Mutating a nanobody against a DUF2853 family protein

The target is a DUF2853 family protein from Flavobacteriaceae, possibly a single domain of it: MSKLDEKVGQYIEDVTKIVDKPDIDLLRKIAESMGPSIYNSDANTVASSDEEELKRVRKNFLVGKLGMEDSDKLNIAINAVIEKYGKSNRNKHRVVVYYLLTKYFNKEQVFK

The starting nanobody, numbered sequentially along its chain: EVQLVESGGGLVQAGGSLRLSCVASGITLELDRIAWYRQPPGNERDWVATIARKKTDYADSVKGRFTVSRDNAKNTLYLQMNSLEPEDTATYYCWDTDLIIWGQGTLVTVSS

Co-folded model of the target and the binder:
């Protein structure tokens, strides 16, 4: 069993609790594209209480990767995803957060 | 189009120095946590260093020889590599987990 398979298994477990029909192929593609950073504990989670971390999510992921126009509306999506994942969970997997944001904005093609 | 573009690689003798650059183009990114990785020939990408707002961390194999820095006005990160060894031969990449784009990298060859 590969290290990637182990991580994707963890992500599936979380996503299955959140949505009825998770898109496993997309989840795996996001994990693959994030490369070695998914094995790095400094980079593989999102600290939802850290405003600088959420600023990175908005600027680098939503604007930079997904091509969204930068606006305060992006904060609404980020907050909605954090609430959906479970606000009390401080160790949210970055892959799962990005999966949920990708679905929120219908940007699946960015990863295919 | 958003890219992270590495440059500054080349052929250098053991004991020599190089400075690599990583330029974010297309948009202004949050440069508050970026990592350098390297891929030795025929091997997987290995973590080299992470620059963050308050702390910089280095892999044990490069501590004391490599220094990361940033110039936010130029949207650029640097990797200063001193006392180079043949084992440092690799393609070097900068990486932002949120941007999720690997460029071509910049090749560093250290000859004995």

Every structure and every verdict on binding here is computed rather than measured.

1. The starting nanobody has no reliable modelled position on the target, so its CDR1 residue Leu31 has no known partners. What does Leu31Tyr do? Prediction: the calculation disfavors it. The mutant also lacks a dependable pose, leaving no contacts to explain the result.

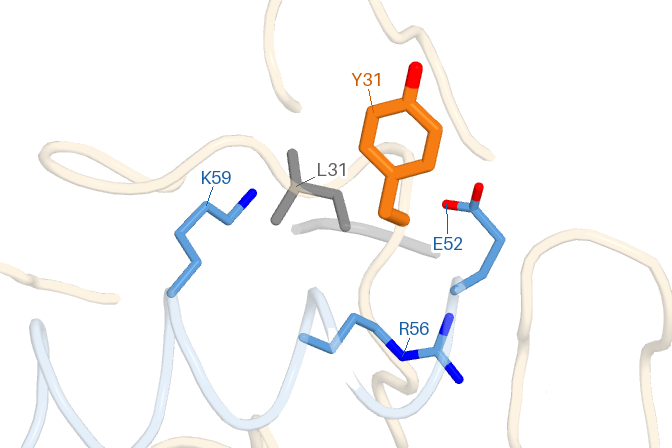
Leu31Tyr with target Glu52, Arg56 and Lys59; in close-ups the old side chain is gray, the new one orange and target residues blue. Here and below, any dashes link polar atoms that lie close in one sampled model; the description keeps to bonds found in a majority of the models.

2. Next door, Asp32 likewise has no assignable contacts. How does Asp32His fare? Prediction: binding is improved, and this mutant becomes the incumbent, the best design so far. His32 lies against target Asn60 and hydrogen-bonds to it. A ring offering both surface and a polar partner plausibly helps settle the loop.

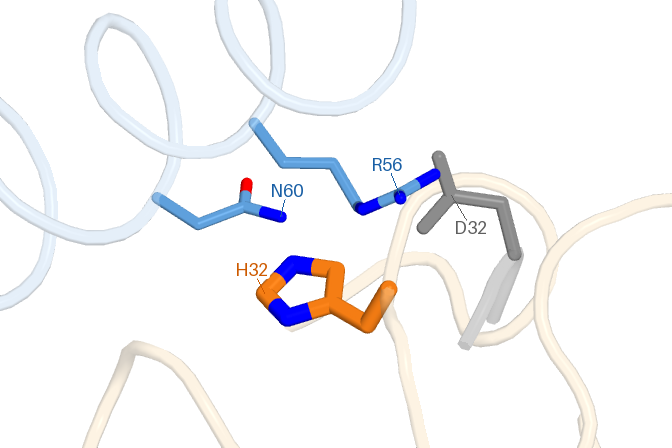
Asp32His with target Arg56 and Asn60, the old binder laid onto the new pose.

3. In CDR2, Ala52 only grazes target Arg56. What comes of Ala52Leu? Prediction: binding is essentially unchanged, and the incumbent stays. Leucine rests against Arg56, binder Arg33 gains a salt bridge to target Glu53, and binder Asp98 hydrogen-bonds to target Asn60. Why these additions bring no advantage is unclear.

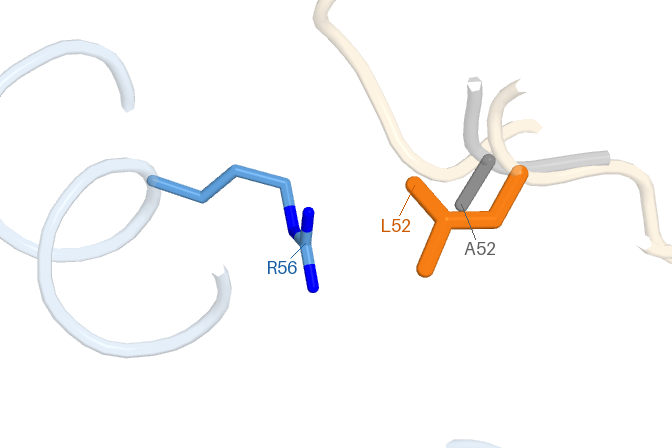
Ala52Leu with target Arg56.

4. Leu99, in CDR3, touches target Gly64 and Lys65, with a backbone hydrogen bond to the latter. Does Leu99Met matter? Prediction: the calculation favors it, and Met99 is carried forward. The contacts are the same, so they do not explain the gain; perhaps the flexible, unbranched chain fits more comfortably.

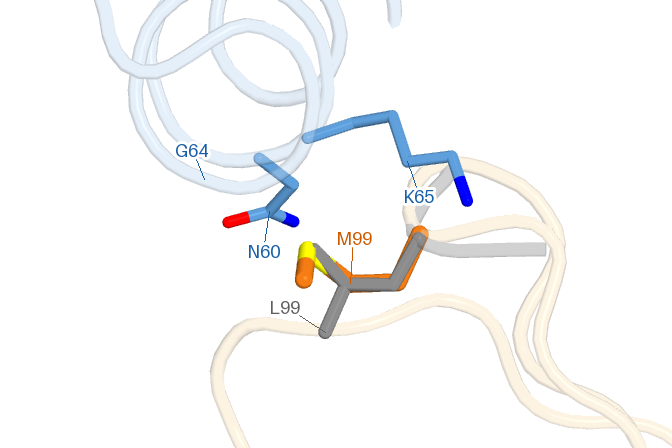
Leu99Met with target Asn60, Gly64 and Lys65.

5. Thr50, in CDR2, sits against target Asp42 and hydrogen-bonds to it. What happens with Thr50Ile? Prediction: binding is sharply reduced, and no reliable pose remains. Isoleucine keeps the branching but lacks the hydroxyl, probably leaving the carboxylate beside a larger, nonpolar neighbor.

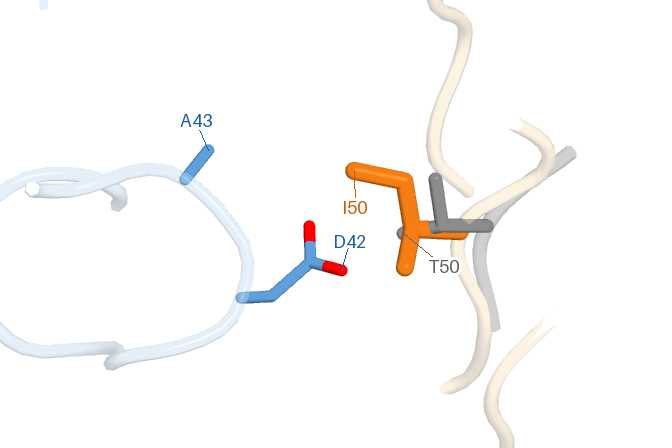
Thr50Ile with target Asp42 and Ala43, the mutant laid onto the earlier pose.

6. CDR3's Asp98 forms a salt bridge with target Arg94, hydrogen-bonds to target Tyr98, and touches Arg56, Asn60 and Phe61. How is Asp98Trp received? Prediction: it is strongly disfavored, and the model cannot place the nanobody with confidence. Tryptophan likely crowds this site while removing the negative charge that suits it.

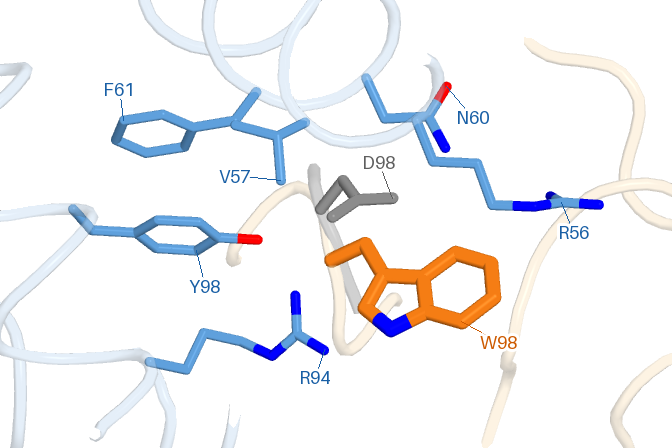
Asp98Trp with target Arg56, Asn60, Phe61, Arg94 and Tyr98.

7. Ile100, also in CDR3, nestles among target Ser33, Met34, Phe61, Tyr98 and Phe111. What about Ile100Trp? Prediction: binding falls steeply, and the pose becomes uncertain. Both residues are hydrophobic, so the likely problem is fitting an indole into this largely nonpolar pocket.

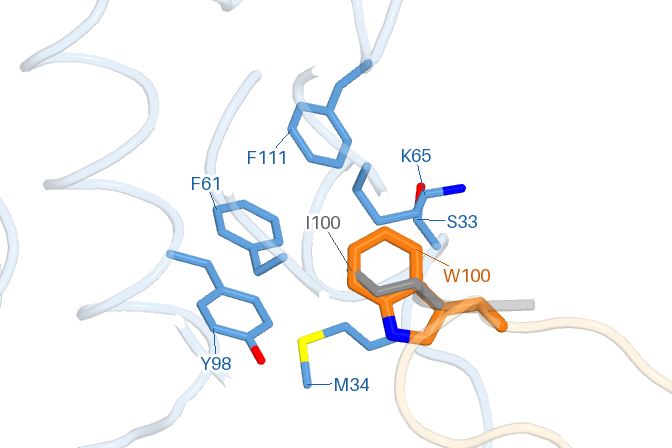
Ile100Trp with target Ser33, Met34, Phe61, Tyr98 and Phe111.

8. Binder His32 and Thr50 hydrogen-bond to target Asn60 and Asp42 respectively, while CDR3's Trp95 lies against target Ser37 and Ala43. What do His32Tyr, Thr50Asn and Trp95Asp do together? Prediction: the calculation strongly disfavors them and finds no dependable pose. Polar contacts and a broad aromatic surface are disturbed at once, so no single mutation can be blamed.

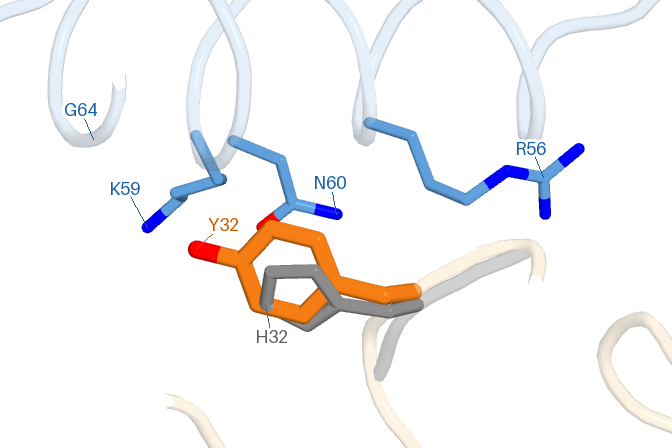
His32Tyr with target Arg56, Lys59, Asn60 and Gly64, the mutant laid onto the earlier pose.

9. With Met99 now in place, binder Ala52 still just brushes target Arg56. What does Ala52Leu do here? Prediction: binding is improved, giving a new incumbent. Leucine again meets Arg56, and binder Asp98 hydrogen-bonds to target Asn60. Binder Arg33 gives up its contacts with target Asp42, including a salt bridge, and pairs with Glu53. The gains resemble those of mutant 3, which suggests that a mutation's value depends on its background.

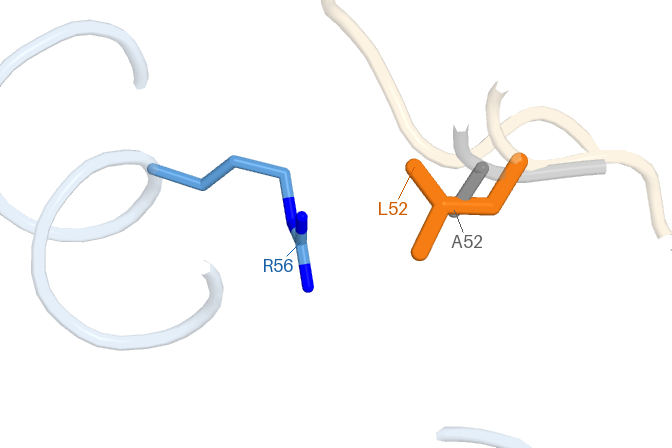
Ala52Leu with target Arg56.

10. Binder Ile100 still occupies the pocket lined by target Met34 and the aromatic rings. How does its isomer compare, in Ile100Leu? Prediction: binding is greatly reduced. Leucine loses target Phe61, and binder Asp98 loses Phe61, its Arg94 salt bridge and its Tyr98 hydrogen bond. Moving a branch apparently unsettles the neighboring residues, so shape seems to matter as well as size.

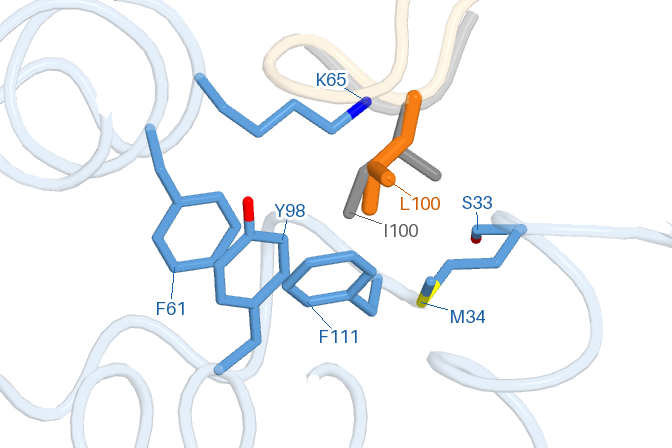
Ile100Leu with target Ser33, Met34, Phe61, Tyr98 and Phe111.

11. Binder Leu31 now makes a backbone hydrogen bond to target Asn60. What does Leu31Tyr do in this setting? Prediction: the calculation is about indifferent, and Leu31 stays. Tyrosine keeps that bond and adds no contact, consistent with a side chain that contributes little in this pose.

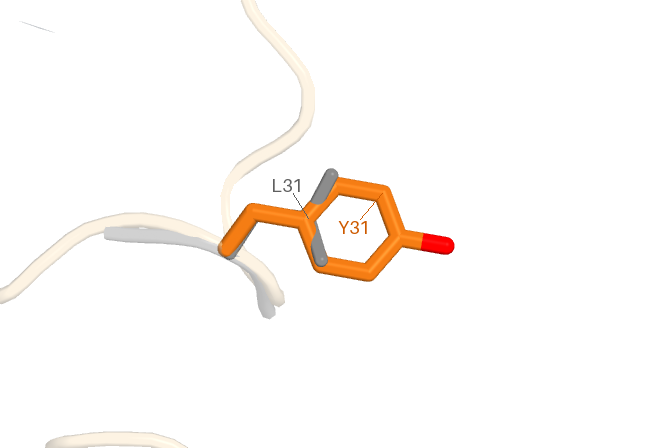
Leu31Tyr, with no target residue close enough to be drawn.

12. Binder Met99 lies along target Gly64 and Lys65, keeping the backbone hydrogen bond. What follows from Met99Asp? Prediction: it is heavily disfavored, with no trustworthy pose. A nearby lysine does not guarantee a salt bridge; this spot seems to suit the nonpolar surface that leucine and methionine supply.

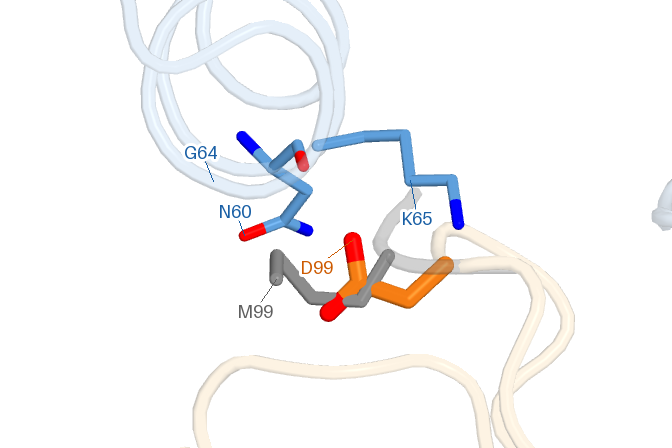
Met99Asp with target Asn60, Gly64 and Lys65.

13. Leu29 in CDR1 and Arg53 in CDR2 make no lasting target contact, while Thr97 in CDR3 touches target Arg94. How do Leu29Val, Arg53Gly and Thr97Val fare together? Prediction: binding is improved, and all three enter the incumbent. Val97 keeps Arg94 and adds target Ala43, while Val29 and Gly53 remain out of steady contact. Better nonpolar packing is a plausible reason, but no mutant separates the three effects.

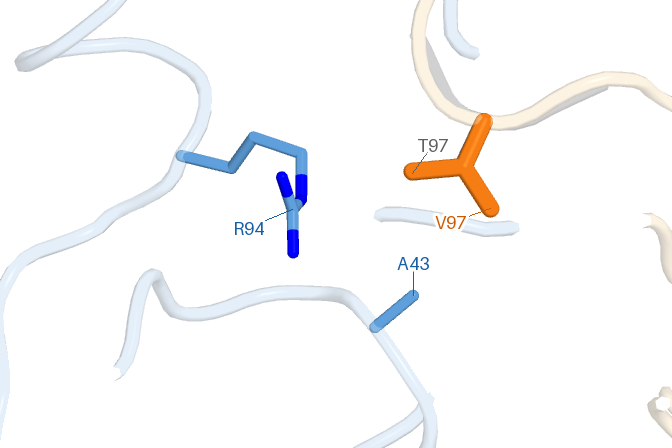
Thr97Val with target Ala43 and Arg94.

14. CDR1's Arg33 now sits near the like charges of target Arg56 and Arg94. Binder Leu52 rests against Arg56, and CDR3's Ile101 skims target Lys65. What of Arg33Lys, Leu52Gly and Ile101Asn combined? Prediction: binding drops markedly, and the pose is no longer reliable. Glycine removes the side chain that met Arg56, though either of the other mutations could also be responsible.

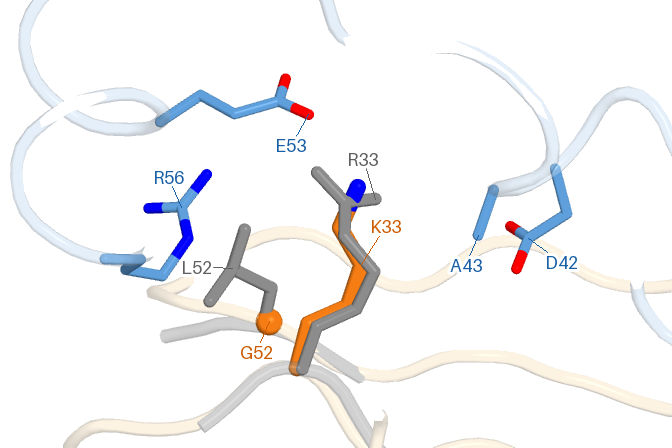
Arg33Lys and Leu52Gly with target Asp42, Ala43, Glu53 and Arg56, the mutant laid onto the earlier pose.

15. Binder Thr50 still hydrogen-bonds to target Asp42. How does another polar residue do, in Thr50His? Prediction: the calculation disfavors it by a wide margin. Histidine touches Asp42 without the hydrogen bond. Binder Ile100 gains target Lys65, but framework Trp102 loses its hydrogen bond to the backbone of target Ser33. Together with the isoleucine result, this points to a need for a small, well-placed donor.

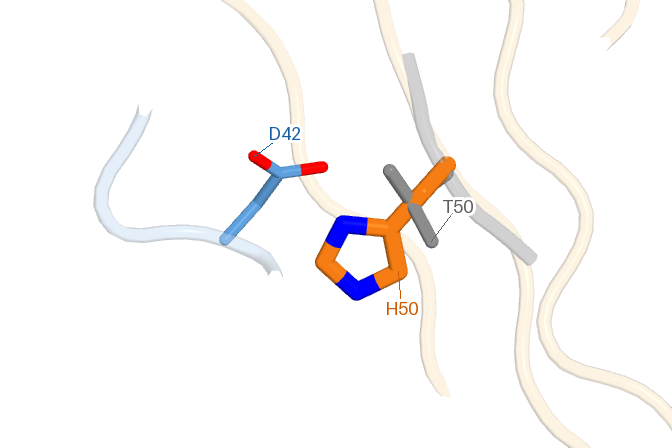
Thr50His with target Asp42.

16. Binder Val97 touches target Ala43 and Arg94. What is the effect of Val97Phe? Prediction: binding is much reduced. Phenylalanine keeps only Ala43. Framework Tyr37 gains a hydrogen bond to target Asn40, but binder Thr50 lets go of target Asp42 and binder Asp98 loses its salt bridge to Arg94. The ring probably wedges apart a site that accommodates threonine or valine.

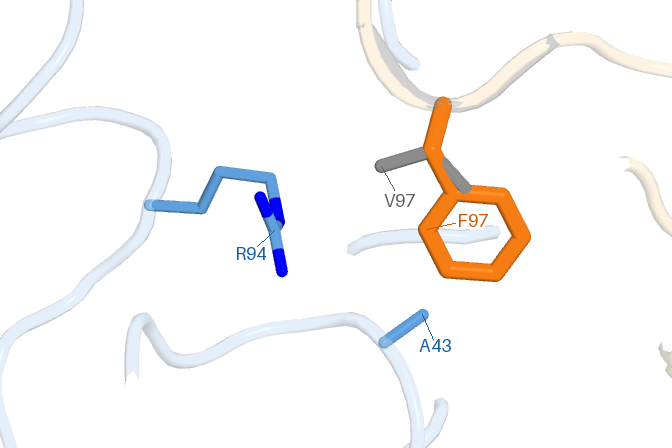
Val97Phe with target Ala43 and Arg94.

17. Binder Arg33 remains close to the positive charges of target Arg56 and Arg94. What does Arg33Val do? Prediction: it is strongly disfavored, and no convincing pose emerges. The incumbent's contacts do not explain this. Arginine's earlier salt bridges to target Asp42 and Glu53 hint that its reach and charge are useful despite the apparent repulsion.

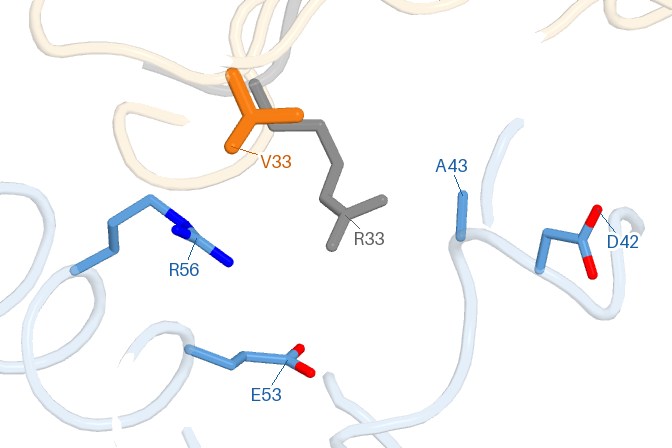
Arg33Val with target Asp42, Ala43, Glu53 and Arg56.

The best design overall is mutant 13, carrying Leu29Val, Asp32His, Ala52Leu, Arg53Gly, Thr97Val and Leu99Met. Its predicted binding is greatly improved over the start, and its modelled interface is confident.

Its sequence: EVQLVESGGGLVQAGGSLRLSCVASGITVELHRIAWYRQPPGNERDWVATILGKKTDYADSVKGRFTVSRDNAKNTLYLQMNSLEPEDTATYYCWDVDMIIWGQGTLVTVSS

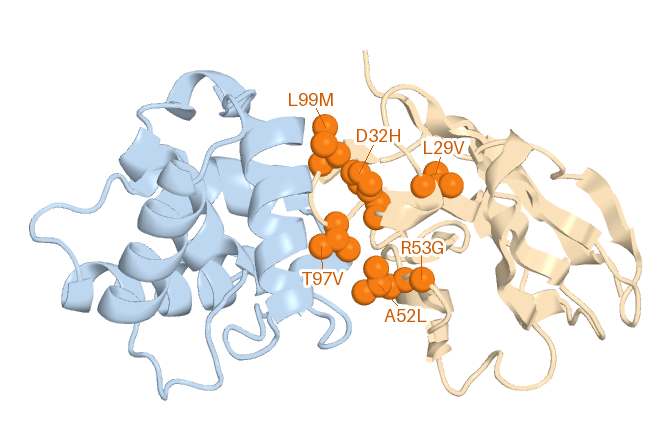
The final complex, with the target pale blue, the binder pale orange and side chains that differ from the start as orange spheres.

What does this target want from a binder? The predictions favor a closely fitted CDR3: a small residue such as valine at 97 beside target Ala43 and Arg94, aspartate at 98 to engage target Arg94, Asn60 and Tyr98, methionine at 99 along target Gly64 and Lys65, and isoleucine at 100 in the pocket formed by target Met34, Phe61, Tyr98 and Phe111.

Around this core, they favor binder His32 against target Asn60, Thr50 hydrogen-bonding to target Asp42, Leu52 against target Arg56, and keeping Arg33. The binder's Tyr37, Arg45, Trp47, Trp95 and Trp102 cover the target between Ser33 and Asp42, and its Glu44 pairs with target Lys3, although none of these is tested alone.

The calculations argue against bulky rings at binder positions 97, 98 and 100, even the leucine isomer at 100, a negative charge at 99, larger residues at 50, and removing Arg33 merely because like charges lie nearby.